# Tuning a minibinder against a molybdopterin synthase sulfur carrier

The starting design was a helical minibinder of 82 residues, modeled against the molybdopterin synthase sulfur carrier subunit from Actinomycetes.

Target sequence: MIAVRYFAGAREAAGTPGEQLEGPTSVAALRAALTDAHPGLATVLPRCTLLVAGSRTTDDAAPVPDGVTVDVLPPFAGG

Starting binder sequence: SAEKLRRVRRKVLKKFKLSKKERRFVLNMFKLLIKTYEQALEKEPPEKAMNIIIKSVEDEADKKFNKIIKFVHNELVKLGKQ

Backbone model:
């Protein structure tokens, strides 16, 4: 299982502090699964930073191993 | 508690001659950082909670406000110090 934790505005958009999903997966597949489960994330999630096991992902093709935690951090201000 | 983050916010507001837009960015950034820190403390010790904050600022600084973001990052690293 992959543990997903939402913070600040991402938590509000998801409607939950966190959840678990089956792994392994990719960052791209994870983003899609989270949006499918929580339509409220559609606007904010593309702008969120994902920390995979405490490290920022380098691209959406990156792997998300089973057993890790993913932290979903919303952007600062828009720009 | 988030008092250390509020102290850093005060430092930023005093150090820089901020435009109206820059001031709004700083206030919104710290609102986010404080909320994130408080939520991380639900499950993590303060050291790990601070590291989450440091990583959020470190990895992809907004290029528009880069000087401010770099100053904030350095101050947060000092708090997580050691």
């Amino acid at each position: 299982m992959i543990a997903v934790r939402y913070f600040a505005g991402a938590r509000e958009a998801a409607g939950t502090p966190g959840e678990q999903l089956e792994g392994p997966t990719s960052v791209a597949a994870l983003r899609a699964a989270l949006t499918d489960a929580h339509p409220g994330l559609a606007t904010v999630l593309p702008r969120c930073t994902l920390l995979v096991a405490g490290s920022r992902t380098t691209d959406d093709a990156a792997p998300v191993p089973d057993g890790v935690t993913v932290d979903v951090l919303p952007p600062f201000a828009g720009g | 508690s988030a008092e250390k983050l509020r102290r850093v916010r005060r430092k930023v507001l005093k150090k820089f001659k901020l435009s109206k837009k820059e001031r709004r960015f700083v206030l919104n950034m710290f609102k986010l950082l404080i909320k994130t820190y408080e939520q991380a403390l639900e499950k993590e010790p303060p050291e790990k909670a601070m590291n989450i904050i440091i990583k959020s600022v470190e990895d992809e600084a907004d290029k528009k406000f880069n000087k401010i973001i770099k100053f904030v990052h350095n101050e947060l690293v000092k708090l997580g110090k050691q």

The binder sat mainly on its second and third helices. Its Phe25, Met29, Leu32, Leu33 and Val57 gathered around Phe76 in the target's C-terminal tail. Farther along, binder Thr36 and Gln39 lay against target Phe7, while binder Glu42 and Glu44 paired with target Arg11 and Arg5, respectively. Helix 3 also covered target Leu51, Arg56 and Leu73.

All structures here were modeled, so every effect on binding is a prediction, not a measurement.

## 1. Leu32Tyr

Leu32Tyr, in helix 2, left the ranking about the same. Tyrosine kept leucine's contacts with target Pro74 and Phe76, reached target Ala8 and hydrogen-bonded to the Pro74 backbone. These additions brought no clear benefit, and the starting sequence remained the working design.

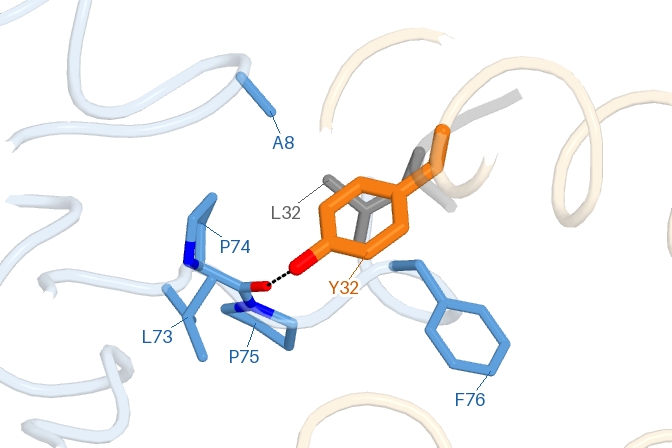
Leu32Tyr is shown with the old side chain gray, the new one orange, and target Ala8 and Leu73 through Phe76 blue. The close-ups each come from a single predicted structure, whose polar contacts are dashed; the text follows the consensus of the predictions, so the two can differ.

## 2. Met29Trp

With Met29Trp in helix 2, the design ranked lower. Either side chain touched target Phe76, but binder Val57 now lost that contact. The rigid indole may have crowded the pocket, outweighing gains at target Thr49 and Arg56.

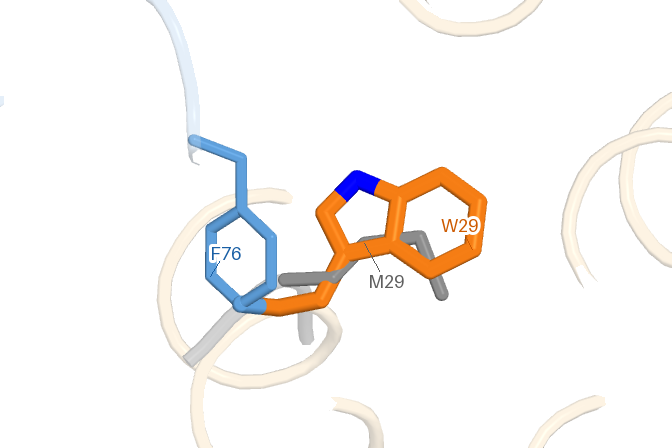
Met29Trp is shown beside target Phe76.

## 3. Leu33Lys

The calculation strongly disfavored Leu33Lys in helix 2. Lysine still reached target Phe76, although binder Val57 no longer did. Placing a charge in this nonpolar cluster probably carried a heavy cost in lost hydration.

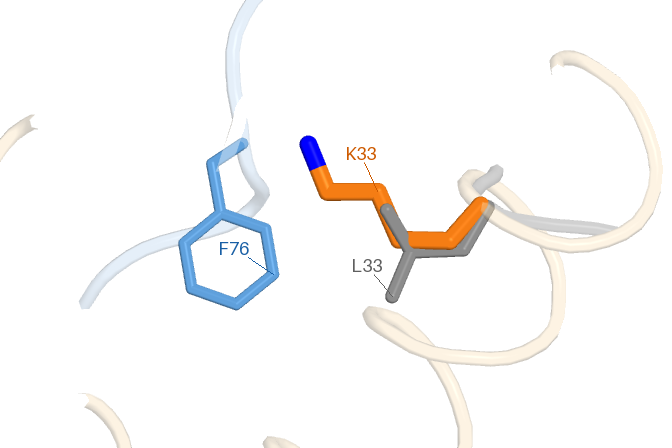
Leu33Lys is shown beside target Phe76.

## 4. Gln39Gly

Gln39Gly, in helix 2, ranked far worse. Glutamine had rested on target Phe7 and Arg11 and hydrogen-bonded to the backbone of target Ala8. With glycine, the model could not place the binder reliably, perhaps because the change both removed these contacts and loosened the helix.

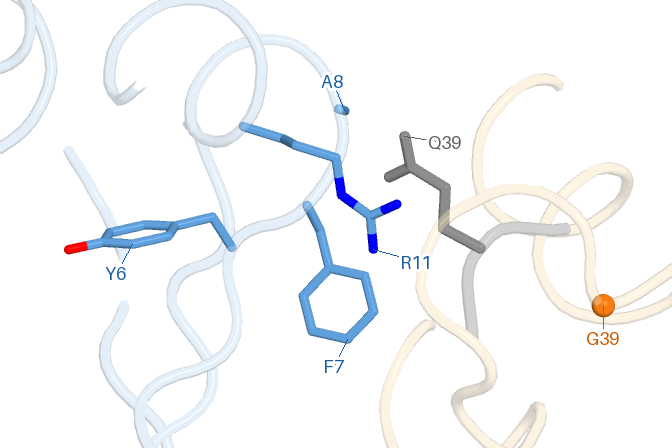
Gln39Gly is overlaid on the earlier pose, with target Tyr6, Phe7, Ala8 and Arg11.

## 5. Lys35Arg

The helix 2 change Lys35Arg made binding less likely, by the model. Arginine retained contact with target Ala8 and added a salt bridge to target Glu12, but binder Leu32 parted from target Pro74. The new ion pair may not have repaid the disturbed packing.

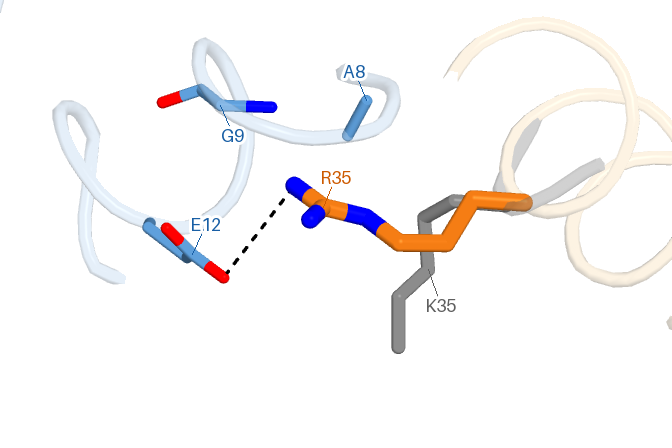
Lys35Arg appears with target Ala8, Gly9 and Glu12.

## 6. Lys35Ile

Lys35Ile ranked about level with the working design and was not kept. Isoleucine leaned on target Ala8 as lysine had, suggesting that this position did not need a positive charge.

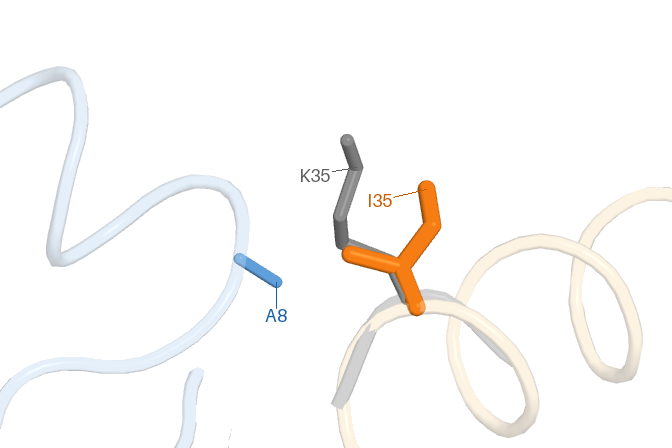
Lys35Ile appears with target Ala8.

## 7. Glu42Gly

Glu42Gly, in helix 2, ranked much lower. The change removed the salt bridge to target Arg11, and no dependable binding arrangement emerged. Both the missing charge and glycine's poor helix propensity could have contributed.

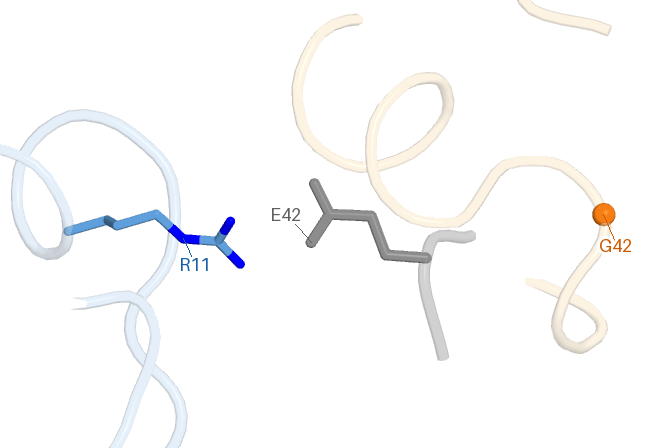
Glu42Gly is overlaid on the earlier pose, beside target Arg11.

## 8. Gln39Glu

The calculation favored Gln39Glu, which entered the working design. Nearly identical in shape to glutamine, glutamate preserved the contacts with target Phe7, Ala8 and Arg11 and added a salt bridge to Arg11. Gaining a complementary charge without sacrificing fit probably explained the result. Elsewhere, binder Ala40 met target Phe7, and binder Glu58 paired with target Arg56.

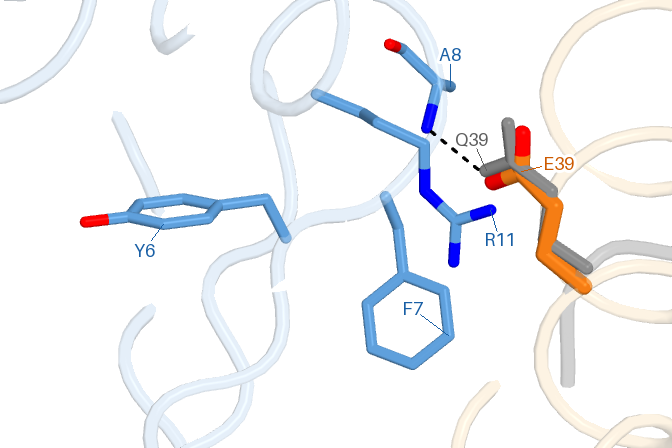
Gln39Glu is shown among target Tyr6, Phe7, Ala8 and Arg11.

## 9. Ser56Tyr

Ser56Tyr, in helix 3, made no appreciable difference to the ranking, so the working design stood. Serine had only grazed target Leu73 and Phe76. Tyrosine lay against both and against target Pro74, whose backbone it hydrogen-bonded. However, target Phe76 lost its packing with binder Val57 and Ile69 and its backbone hydrogen bond to binder Glu60, possibly canceling the gain.

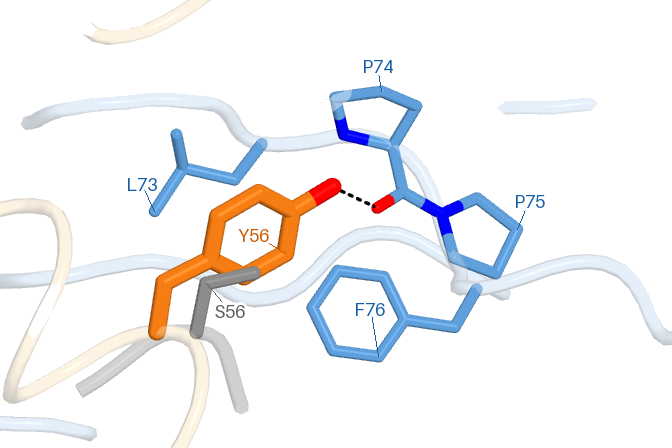
Ser56Tyr is shown along target Leu73, Pro74, Pro75 and Phe76.

## 10. Lys63Arg

The design carrying Lys63Arg in helix 3 ranked worse. Lysine had brushed target Arg47, Cys48 and Thr49, whereas arginine found no lasting partner. The salt bridge between binder Glu39 and target Arg11 also disappeared, an indirect loss that may have mattered more.

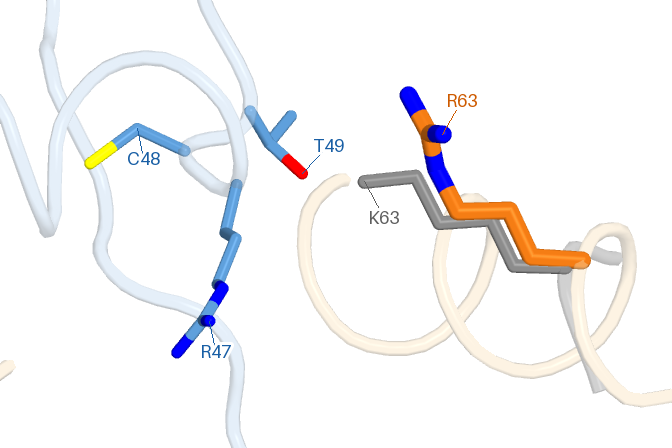
Lys63Arg appears near target Arg47, Cys48 and Thr49.

## 11. Phe71Asp

Phe71Asp, in helix 4, was disfavored by the calculation. Neither residue touched the target consistently, so direct contacts did not explain the result. Exchanging an aromatic ring for a charge may have unsettled the binder's own packing, as helix 3 contacts with target Thr49 and Arg56 shifted.

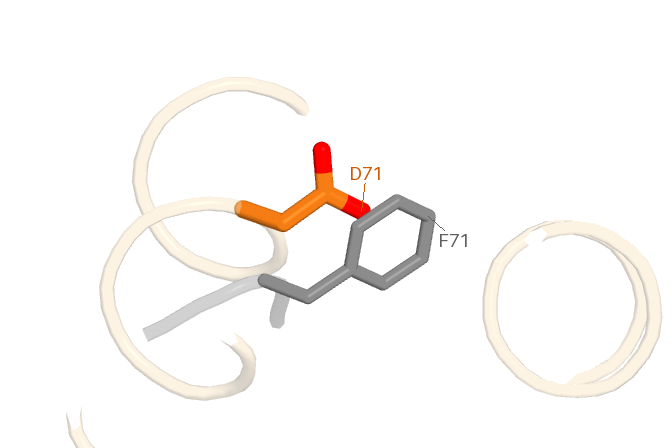
Phe71Asp is shown with no target residue near enough to draw.

## 12. Ala40Gly

By the model, Ala40Gly in helix 2 was far less likely to bind. Alanine's methyl group had touched target Phe7, and without it the binder's placement became uncertain. Even this small side chain seemed to matter, through packing, helix stability or both.

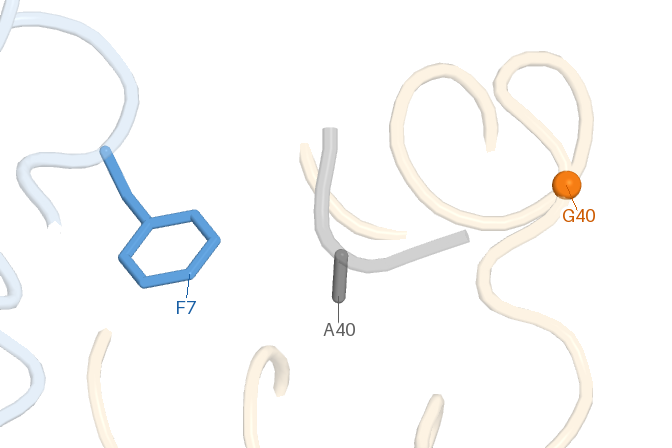
Ala40Gly is overlaid on the earlier pose, beside target Phe7.

## 13. Glu42Trp

Glu42Trp ranked far lower. Tryptophan could not reproduce the salt bridge to target Arg11, and the model found no convincing fit. Since both a tiny and a bulky replacement fared badly, the carboxylate itself was probably important.

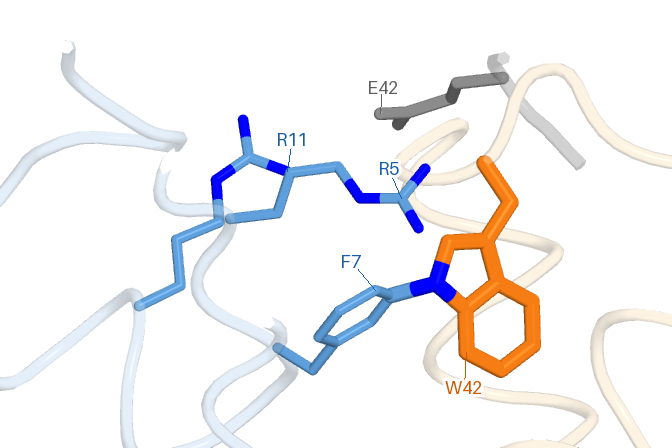
Glu42Trp appears with target Arg5, Phe7 and Arg11.

## 14. Leu32Phe

Leu32Phe ranked below the working design. Where leucine now touched only target Phe76, phenylalanine also reached target Ala8 and Pro74, but binder Leu33 and Val57 lost contact with Phe76. The ring may have displaced its neighbors without the compensating hydrogen bond that tyrosine had made in the starting background.

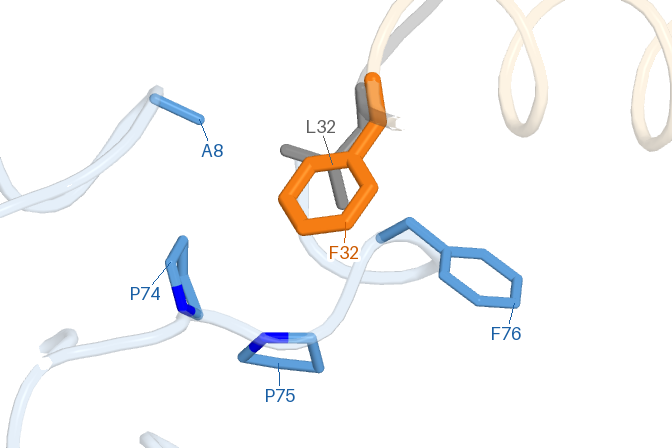
Leu32Phe is shown with target Ala8, Pro74, Pro75 and Phe76.

## 15. Glu58Trp

Glu58Trp, in helix 3, was heavily disfavored by the calculation. Tryptophan stayed against target Arg56 but gave up the salt bridge, and other binder contacts with target Thr49 and Phe76 were lost. Bulk was apparently a poor substitute for charge here.

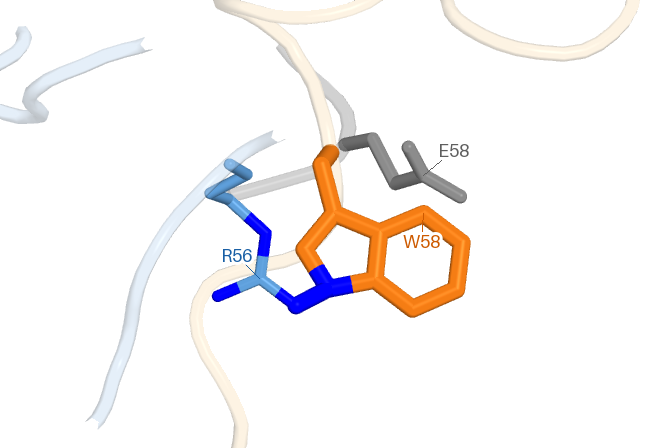
Glu58Trp is shown beside target Arg56.

## 16. Glu39Trp

With Glu39Trp, the design ranked much worse. Glutamate had engaged target Phe7, Ala8 and Arg11, whereas tryptophan yielded no trustworthy model of the complex. Taken with the glycine result, this suggested a site suited to a medium-sized polar side chain.

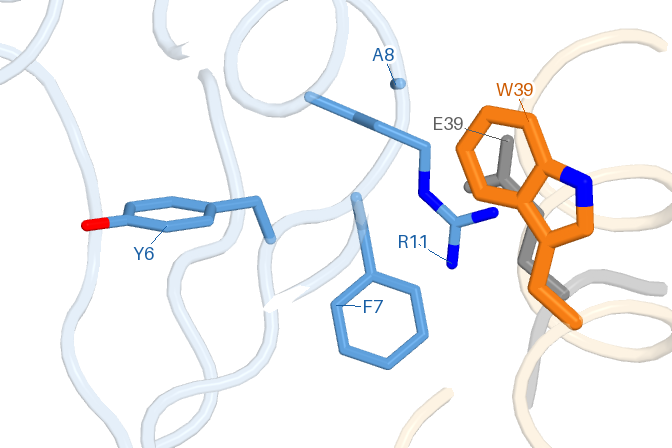
Glu39Trp appears among target Tyr6, Phe7, Ala8 and Arg11.

## 17. Glu60Gln

Glu60Gln, in helix 3, ranked higher and was carried forward. Glutamine kept glutamate's packing against target Phe76 and also met target Pro75, though the hydrogen bond to the Phe76 backbone was lost. A neutral amide was probably easier than a carboxylate to bury against this nonpolar stretch.

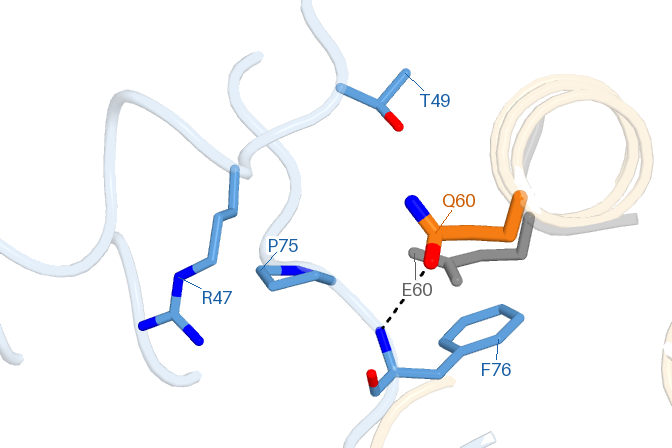
Glu60Gln is shown with target Arg47, Thr49, Pro75 and Phe76.

## 18. Ser56Tyr

Made again with Gln60 present, Ser56Tyr ranked better and joined the working design. Serine had touched only target Leu73. Tyrosine spanned target Thr49, Leu73, Pro74 and Phe76 and hydrogen-bonded to the Pro74 backbone. Binder Gln60 gained a hydrogen bond to target Thr49, binder Lys63 bonded to the backbone of target Cys48, and binder Lys64 settled against target Phe76, although binder Ile52 and Val57 lost contacts.

Only position 60 distinguished this sequence from design 9, so tyrosine's benefit appeared to depend on that neighbor, one helical turn away.

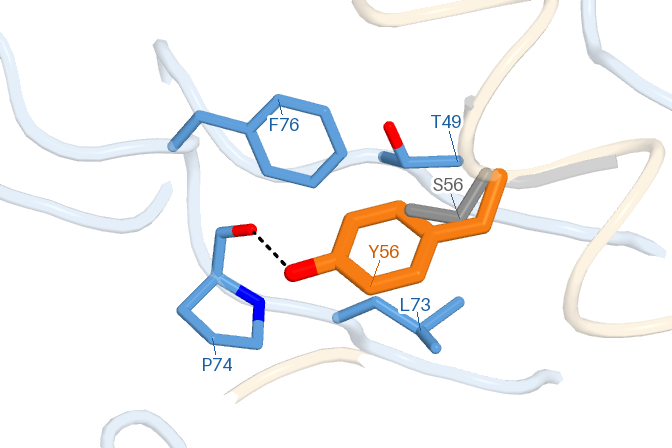
Ser56Tyr is shown with target Thr49, Leu73, Pro74 and Phe76.

## The resulting design

The best design overall was Gln39Glu + Ser56Tyr + Glu60Gln. It ranked far higher than the start, and its interface was predicted with confidence.

Final binder sequence: SAEKLRRVRRKVLKKFKLSKKERRFVLNMFKLLIKTYEEALEKEPPEKAMNIIIKYVEDQADKKFNKIIKFVHNELVKLGKQ

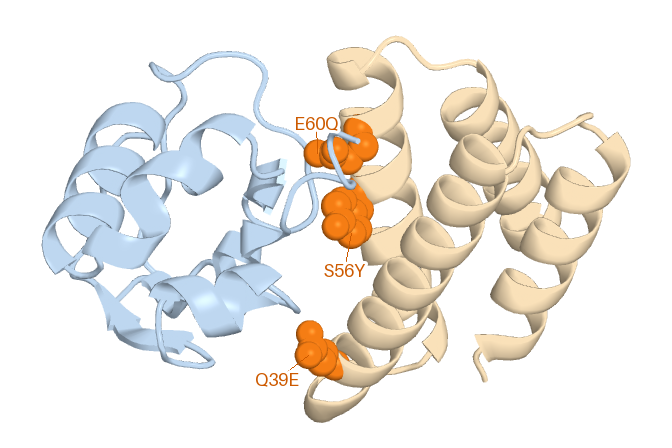
The whole complex is shown with the target pale blue, the binder pale orange, and Gln39Glu + Ser56Tyr + Glu60Gln as orange spheres.

## What this target wants from a binder

The predictions favored a nonpolar pocket for target Phe76, lined by binder Phe25, Met29, Leu32, Leu33 and Ile69. Beside it, they favored tyrosine at binder position 56 together with neutral glutamine at 60, which combined packing with hydrogen bonds to the tail's backbone.

They also favored acids facing the target's arginines: binder Glu39 and Glu42 for Arg11, and binder Glu58 for Arg56. Binder Asp59 and Asp62 also paired with target Arg56, and binder Glu44 with target Arg5, though these were never varied. Binder Thr36 and Ala40 helped cover target Phe7.

The changes to avoid, by the model, were glycine at binder positions 39, 40 and 42, tryptophan at 29, 39, 42 and 58, phenylalanine at 32, lysine at 33, aspartate at 71, and arginine at 35 and 63. Extra contacts alone did not ensure a higher rank, since their value appeared to depend on how the neighboring residues responded.